Student: What surface does this nanobody cover on its target, a thioredoxin family protein from a Chloroflexota bacterium?

The target is: MRVELLWSAGCPHAREARALVDEVARALRLSPRVAEIAVEDEAAGRRLCFPGSPTIRVDGVDVEPGWEPCSDCTPRCRVYSTPAGLSGLPERGWVERALRSAAP

The starting binder is: QVQLVESGGGVVQPGRSLRLSCAASGSDGYINAMGWYRQAPGKQRELVASILTATGYTNYADSVKGRFTISRDNSKNTMYLQMNSLKPEDTAVYYCYADVLVDVSEPAYELRDYWGQGTQVTVSS

Folding the sequences together gives this model.
Amino acid sequence: MRVELLWSAGCPHAREARALVDEVARALRLSPRVAEIAVEDEAAGRRLCFPGSPTIRVDGVDVEPGWEPCSDCTPRCRVYSTPAGLSGLPERGWVERALRSAAP
Amino acid sequence: QVQLVESGGGVVQPGRSLRLSCAASGSDGYINAMGWYRQAPGKQRELVASILTATGYTNYADSVKGRFTISRDNSKNTMYLQMNSLKPEDTAVYYCYADVLVDVSEPAYELRDYWGQGTQVTVSS
Repeated sequence: MRVELLWSAGCPHAREARALVDEVARALRLSPRVAEIAVEDEAAGRRLCFPGSPTIRVDGVDVEPGWEPCSDCTPRCRVYSTPAGLSGLPERGWVERALRSAAP
Repeated sequence: QVQLVESGGGVVQPGRSLRLSCAASGSDGYINAMGWYRQAPGKQRELVASILTATGYTNYADSVKGRFTISRDNSKNTMYLQMNSLKPEDTAVYYCYADVLVDVSEPAYELRDYWGQGTQVTVSS
């Protein structure tokens, strides 16, 4: 399986997002291949359909349930709407579901 | 190495259509995204359109929204740009690109970009 961590300088939580992936992967006894992709300008954001920092993709699919393509895919800090409220990180359960579904 | 070959450029009158093709060959990784840039004389290269390979999601420059459509044929590893309602301002060299996830060492990936040689599109009466 392939994991992509897309992030922008000046936004918080990229390291925390990476740690979340690593913690969930370890709990599932998985060793995903991880790309850390810096999104530095508007063109890069549009090229990668980047909804904001941090973004986690498993086999190219965003971990947020029901995610739709951004219309304005510029470098920015992402806000997730979670059951516990607004967060700078996706839910642990979303990452877990994505990794389980991609596991052989 | 991934190699990209563009085709379909030419000279057309305003209001007409062209379809560009980009065939990808070779493989040293997973093609993550593909798309088109363009560069007009005396201007900087600008993104025109992109497509993600896993989801088919697309993005467009504001100047081409509603007129251009990017698509991909996964079975032929070929990407297309349908350009409708062409304007003189669309005159440029159009470059195909691909963002490829390549192995650098376990478990790491690196995203690398590859470029075609370009195809000329000229819109004039």

Tutor: It covers a helix bearing R46, R47 and L48, strands carrying R2, E4 and R33 to I37, and nearby loops. All structures and binding outcomes here are computed estimates, with nothing measured. Mutations are always in the binder, and the partners they touch belong to the target.

Student: T55 in CDR2 only grazes G60 and V61. What does T55N do?

Tutor: Predicted binding is far weaker, and the model finds no reliable placement for the binder. Such faint original contacts don't explain the loss. The starting design remains the parent, which changes only when a variant improves on it.

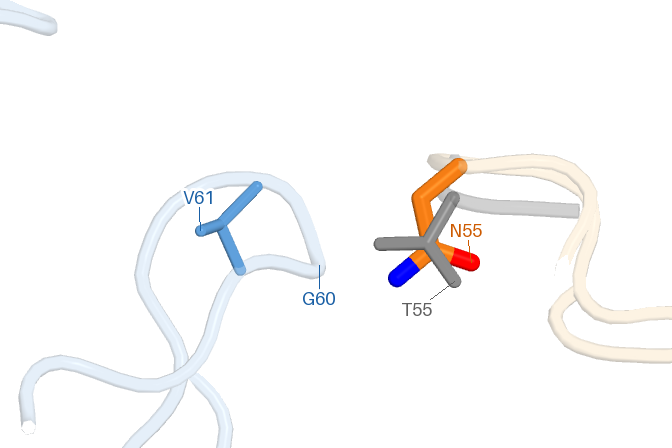
T55N near target G60 and V61, with the old side chain gray, the new one orange and target residues blue. Here and below, any dashes link polar atoms that lie close in one sampled model; the description keeps to bonds found in a majority of the models.

Student: D99 in CDR3 forms a salt bridge with R47. What about D99N?

Tutor: That is a large predicted loss, with no dependable docking. Asparagine has a similar shape but no charge, which suggests that R47 needs a negative partner.

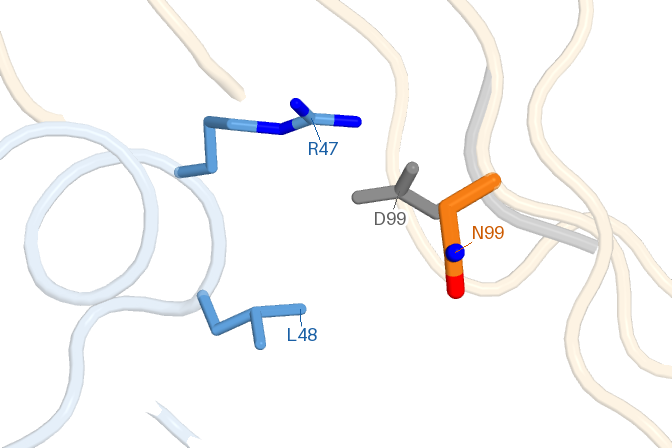
D99N overlaid on the parent's pose, beside target R47 and L48.

Student: And S50E+D103I? S50 in CDR2 touches R47 and hydrogen-bonds to the R46 backbone, while D103 in CDR3 pairs with R33.

Tutor: It is predicted to bind far worse, and its position is uncertain. Glutamate may crowd the helix and isoleucine cannot form a salt bridge, but their effects aren't separated.

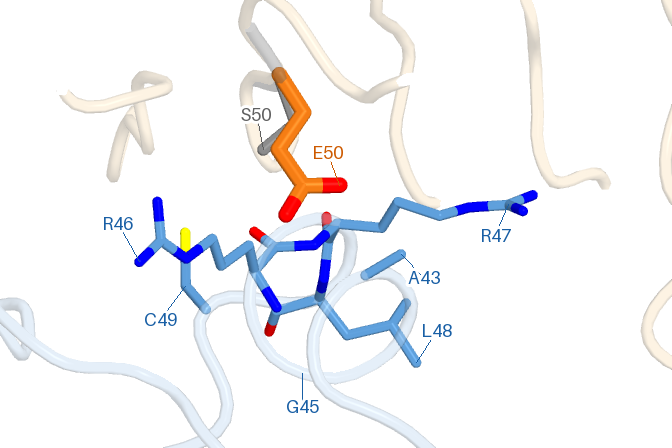
S50E overlaid on the parent's pose, near target R46, R47 and L48.

Student: The backbone of P107 in CDR3 hydrogen-bonds to R33. How does P107T fare?

Tutor: Predicted binding is far stronger, so this becomes the parent. T107 makes a backbone-to-backbone hydrogen bond with V34, the backbones of binder S105 and E106 bond to R33, and binder D103 rests against that arginine. Unlike proline, threonine has a backbone NH, which probably helps the loop pair with the target strand.

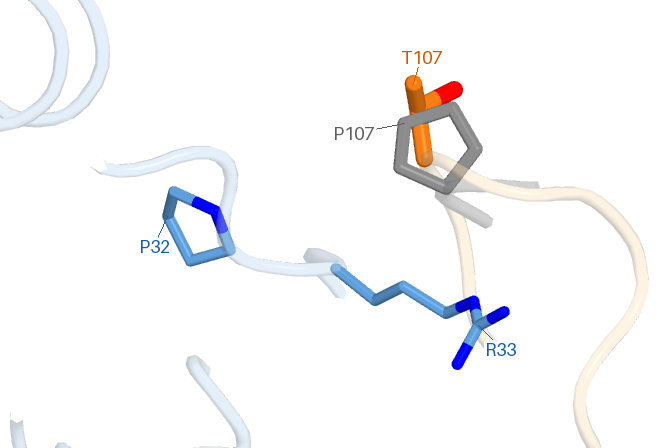
P107T beside target P32 and R33.

Student: What about Y97Q+S105Y? Y97 in CDR3 lies against R47, and S105 has that backbone bond to R33.

Tutor: By the model, it is less likely to bind. Q97 hardly reaches R47, Y105 has no lasting contact, and binder S50 loses its bond to R46. Removing the ring beside R47 may be the cost, though either mutation could contribute.

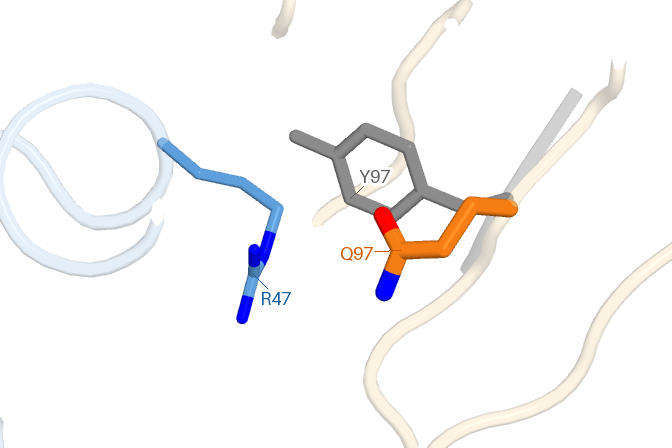
Y97Q beside target R47.

Student: Y57 in CDR2 rests on W67 and P69. What happens with Y57F?

Tutor: Predicted binding is essentially unchanged, so the parent keeps tyrosine. Phenylalanine touches the same residues, suggesting that the hydroxyl adds little.

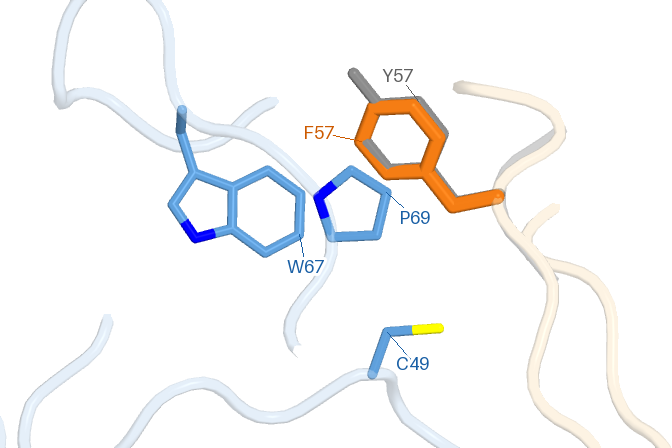
Y57F with target C49, W67 and P69.

Student: And A33G+A108G+Y109F? A33 in CDR1 brushes R47. In CDR3, A108 brushes R33 and V34, while Y109 covers R2, R33, V34 and A35 and pairs backbones with V34.

Tutor: This is a predicted gain, and all three mutations carry forward. F109 keeps its neighbours but loses the backbone bond, and neither glycine makes steady contact. Binder S50, S105 and E106 also lose hydrogen bonds, so the contacts don't explain the improvement.

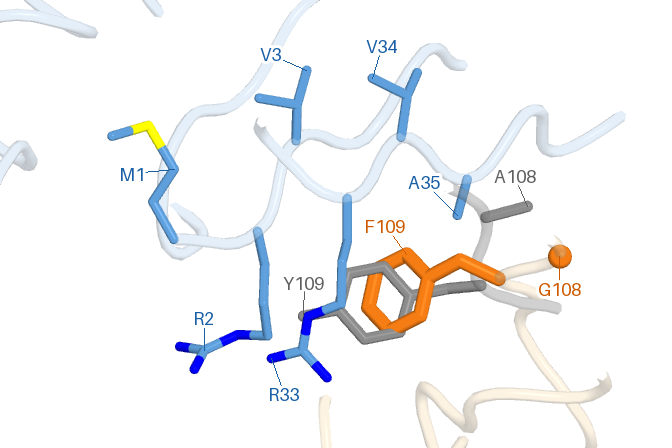
Y109F and A108G near target R2, R33, V34 and A35.

Student: Y30 in CDR1 leans on R2, and L101 in CDR3 on E4. What does Y30K+L101F do?

Tutor: It is predicted to bind far worse. F101 touches R2 and E4, while K30 puts a positive charge near R2. Binder S50 regains its bond to R46, but binder N32 loses its bond to E4. Charge repulsion is plausible, though the bulkier ring may matter too.

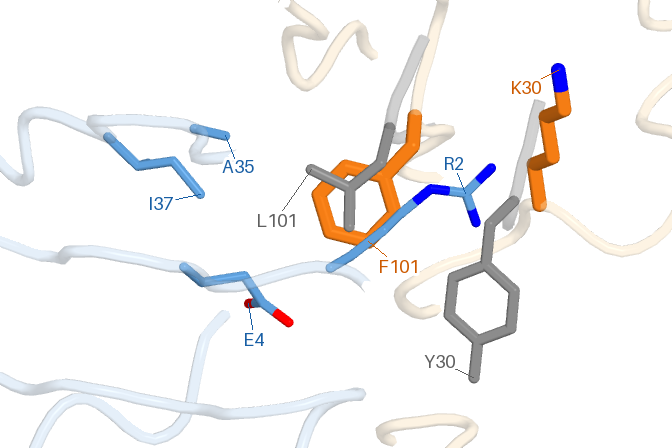
L101F and Y30K near target R2 and E4.

Student: How about Y57F+D99N+V102I? Y57 now touches C49, W67 and P69, D99 pairs with R47, and V102 in CDR3 has no regular partner.

Tutor: Predicted binding is much weaker, with no trustworthy arrangement of the complex. Given the earlier single mutations, D99N is the likeliest cause.

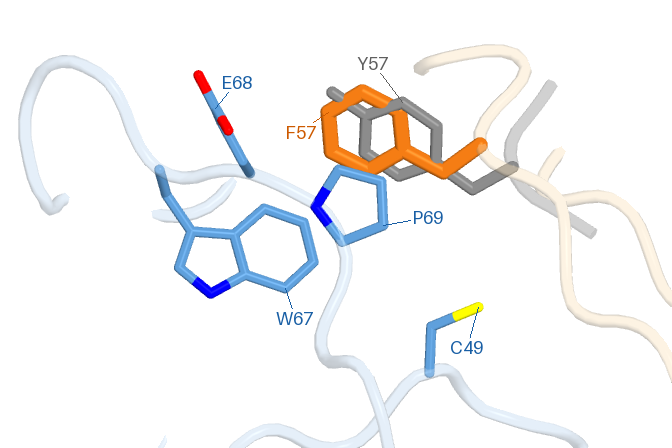
Y57F among target C49, W67, E68 and P69.

Student: And Y57K+D99M+D103P, replacing that same ring and the salt bridges to R47 and R33?

Tutor: The predicted loss is large, and the binder sits differently. K57 pairs with E64, M99 meets V79, L86 and S87, and P103 has no stable contact. Removing both acids while adding lysine probably suits the original arginine-rich site poorly.

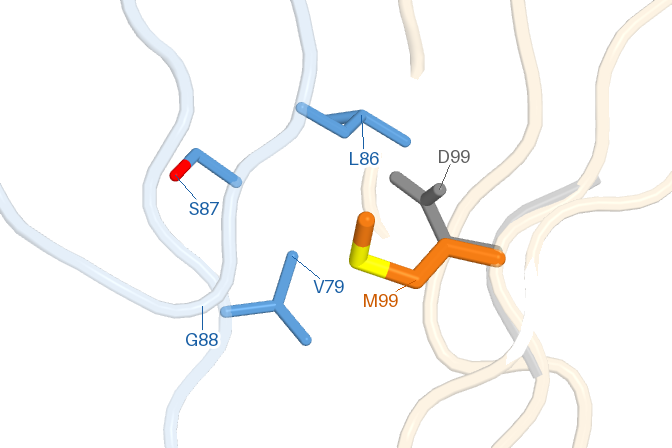
D99M near target V79, L86 and S87, with the parent overlaid on the new pose.

Student: Returning to L101, which touches E4, what does L101V do?

Tutor: The prediction is about level, and the parent stays. V101 touches R2 instead, while binder Y30 leaves it. Binder D103 gains a salt bridge to R2, and binder S50 and S105 recover their hydrogen bonds. These shifts may offset one another.

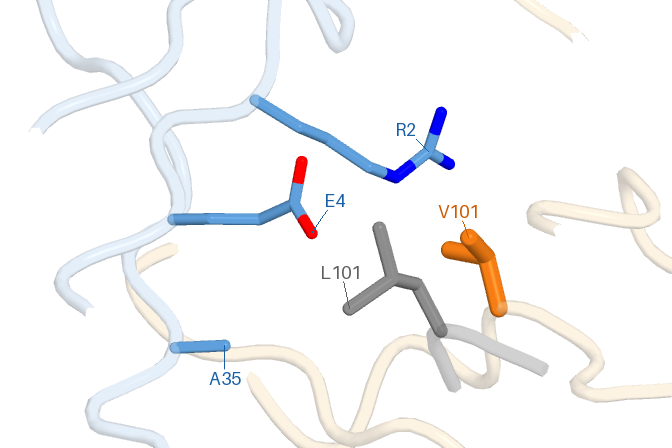
L101V with target R2, E4 and A35.

Student: What about D103P+F109Y? D103 pairs with R33, and F109 covers R2 and R33 to A35.

Tutor: Predicted binding hardly moves, so neither is kept. P103 touches R33 without a salt bridge. Binder Y109 and T107 regain backbone bonds with V34, and binder S105 with R33, which may compensate.

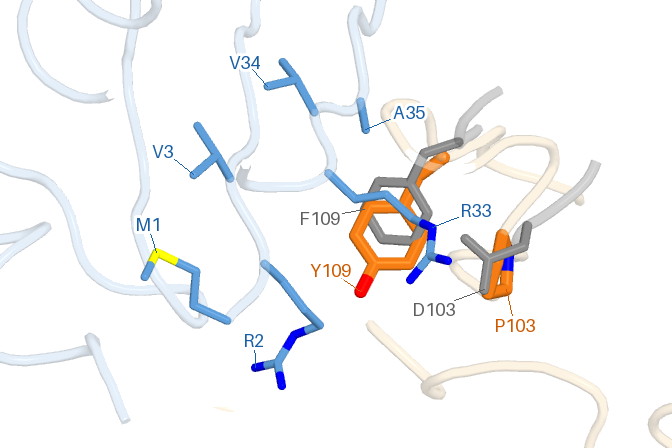
F109Y and D103P near target R2, R33 and V34.

Student: And N32A+L52M+T55Q? N32 in CDR1 hydrogen-bonds to E4, L52 in CDR2 sits against L48 and C49, and T55 skims G60.

Tutor: The model makes this far less likely to bind. A32 loses the E4 bond, M52 keeps leucine's partners, Q55 reaches V61, and binder L111 gains contact with L48. The lost bond may matter, as may replacing T55, which also fares badly as asparagine.

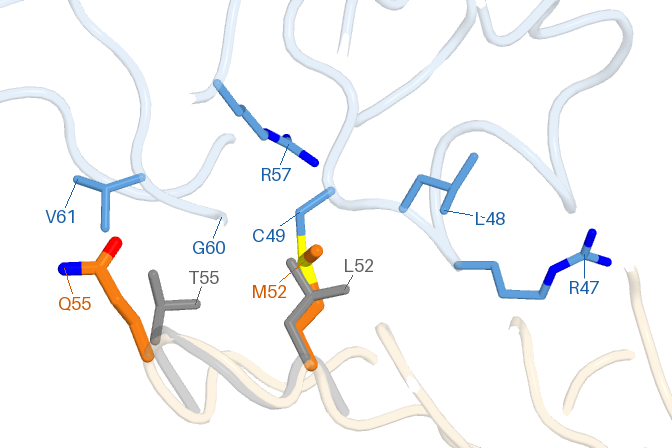
L52M and T55Q near target L48, C49, G60 and V61.

Student: What of Y57K+Y97I+D113R? Y57 touches C49, W67 and P69, Y97 lies against R47, and D113 in CDR3 just reaches R47.

Tutor: Predicted binding is far weaker, and no clear complex emerges. Losing two rings and adding positive charge near R47 could both hurt.

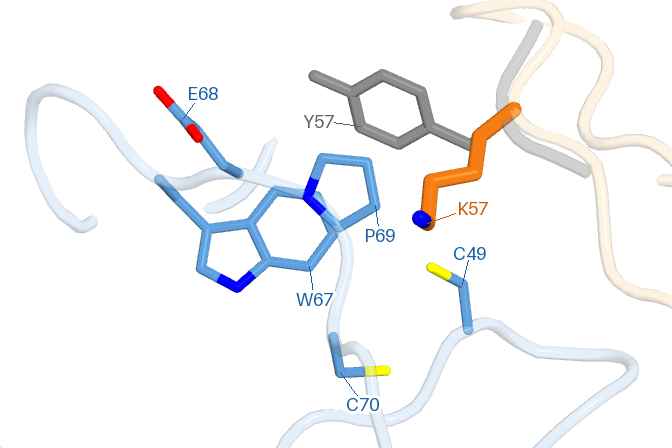
Y57K overlaid on the parent's pose, near target C49, W67 and P69.

Student: How does F109A+D113G fare? F109 covers R2 and R33 to A35, and D113 has that slight contact with R47.

Tutor: It is predicted to bind better and becomes the parent. A109 touches A35 and pairs backbones with V34, while G113 has no steady partner. Binder Y97 gains a hydrogen bond to R47, and target R2 gains contact with binder L101 and a salt bridge with binder D103. Smaller side chains may let CDR3 settle more favorably, but neither mutation is isolated.

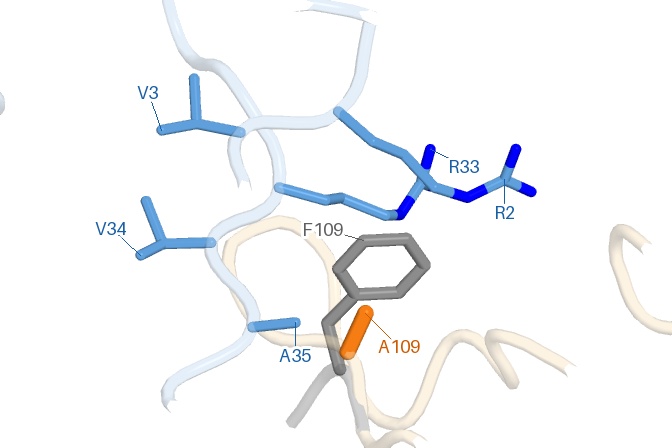
F109A beside target R2, R33, V34 and A35.

Student: In this parent, the S105 backbone bonds to R33. What does S105L do?

Tutor: Predicted binding is much the same, so serine stays. L105 keeps the bond, probably because it needs no particular side chain. Binder E106, G108 and A109 gain contacts with R33, while binder L101 and D103 lose theirs with R2.

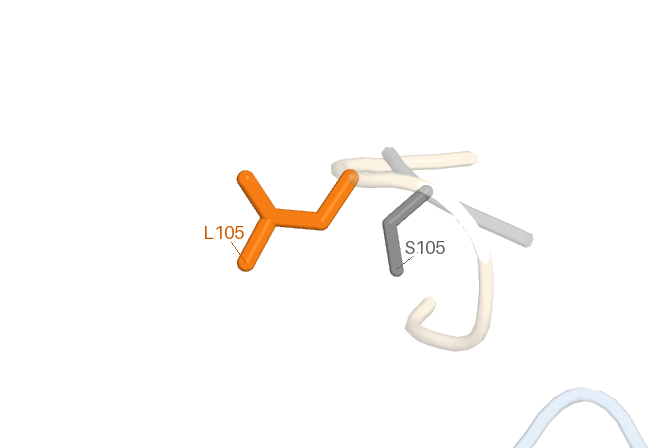
S105L, with no target residue close enough to draw.

Student: And Y97V+T107F? Y97 touches and hydrogen-bonds to R47, and T107 pairs backbones with V34.

Tutor: A large predicted loss follows, leaving the placement unresolved. Valine offers R47 neither ring nor hydroxyl, and phenylalanine might disturb the loop, so either could be responsible.

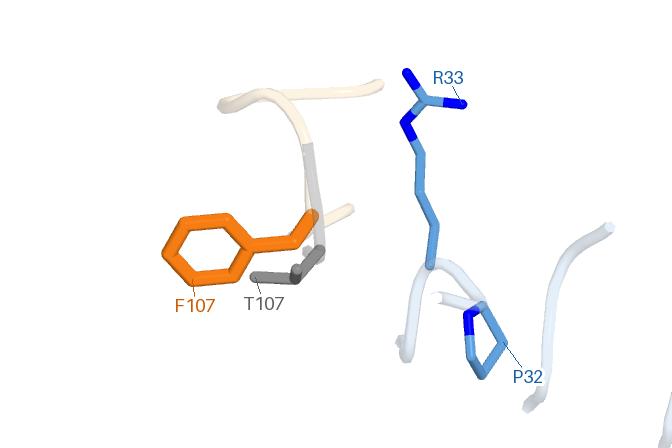
T107F overlaid on the parent's pose, beside target P32 and R33.

Student: L111 in CDR3 nestles against I37 and L48. What about L111Y?

Tutor: It is predicted to bind far worse, with no convincing fit. Tyrosine is probably too bulky or too polar for this hydrophobic spot.

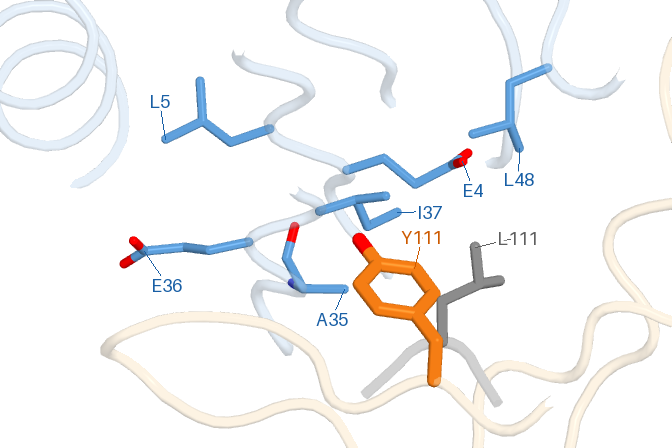
L111Y overlaid on the parent's pose, near target E4, I37 and L48.

Student: Which design comes out best overall?

Tutor: The one carrying A33G+P107T+A108G+Y109A+D113G relative to the start. Its predicted binding is far stronger than the starting binder's, and its interface is modelled with confidence.

Its sequence is: QVQLVESGGGVVQPGRSLRLSCAASGSDGYINGMGWYRQAPGKQRELVASILTATGYTNYADSVKGRFTISRDNSKNTMYLQMNSLKPEDTAVYYCYADVLVDVSETGAELRGYWGQGTQVTVSS

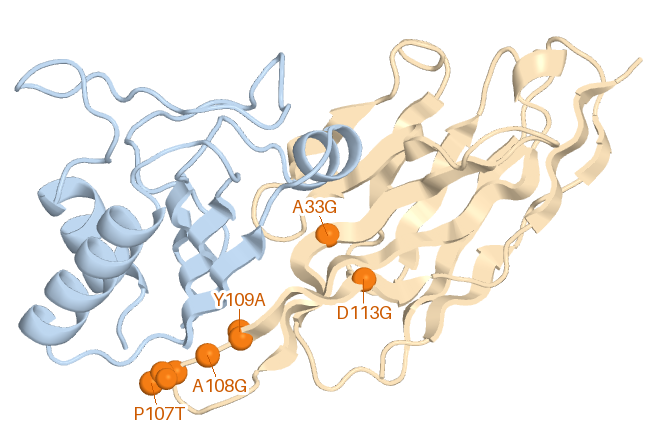
The final complex, with the target pale blue, the binder pale orange and side chains that differ from the start as orange spheres.

Student: So what does this target want from a binder?

Tutor: The predictions favor surrounding target R47 with an acid at binder position 99 and tyrosines at 37 and 97. The evidence is clearest for D99, since Y97 changes only alongside other residues and Y37 is never varied. They also favor a CDR3 backbone that pairs with target V34, with threonine rather than proline at 107. Alanine suffices at 109.

Around these, the favored binder has leucine at 111 against target I37 and L48, and an aromatic ring at 57 against target W67 and P69. Binder D103 pairs with target R2 and R33, though that acid appears replaceable in some settings, and positions 101 and 105 tolerate some change.

The predictions argue against neutralizing D99, putting tyrosine at 111 or swapping T55 for asparagine. Less certainly, because those mutations come in combinations, they discourage crowding position 50 and bringing positive charges toward the target's arginines.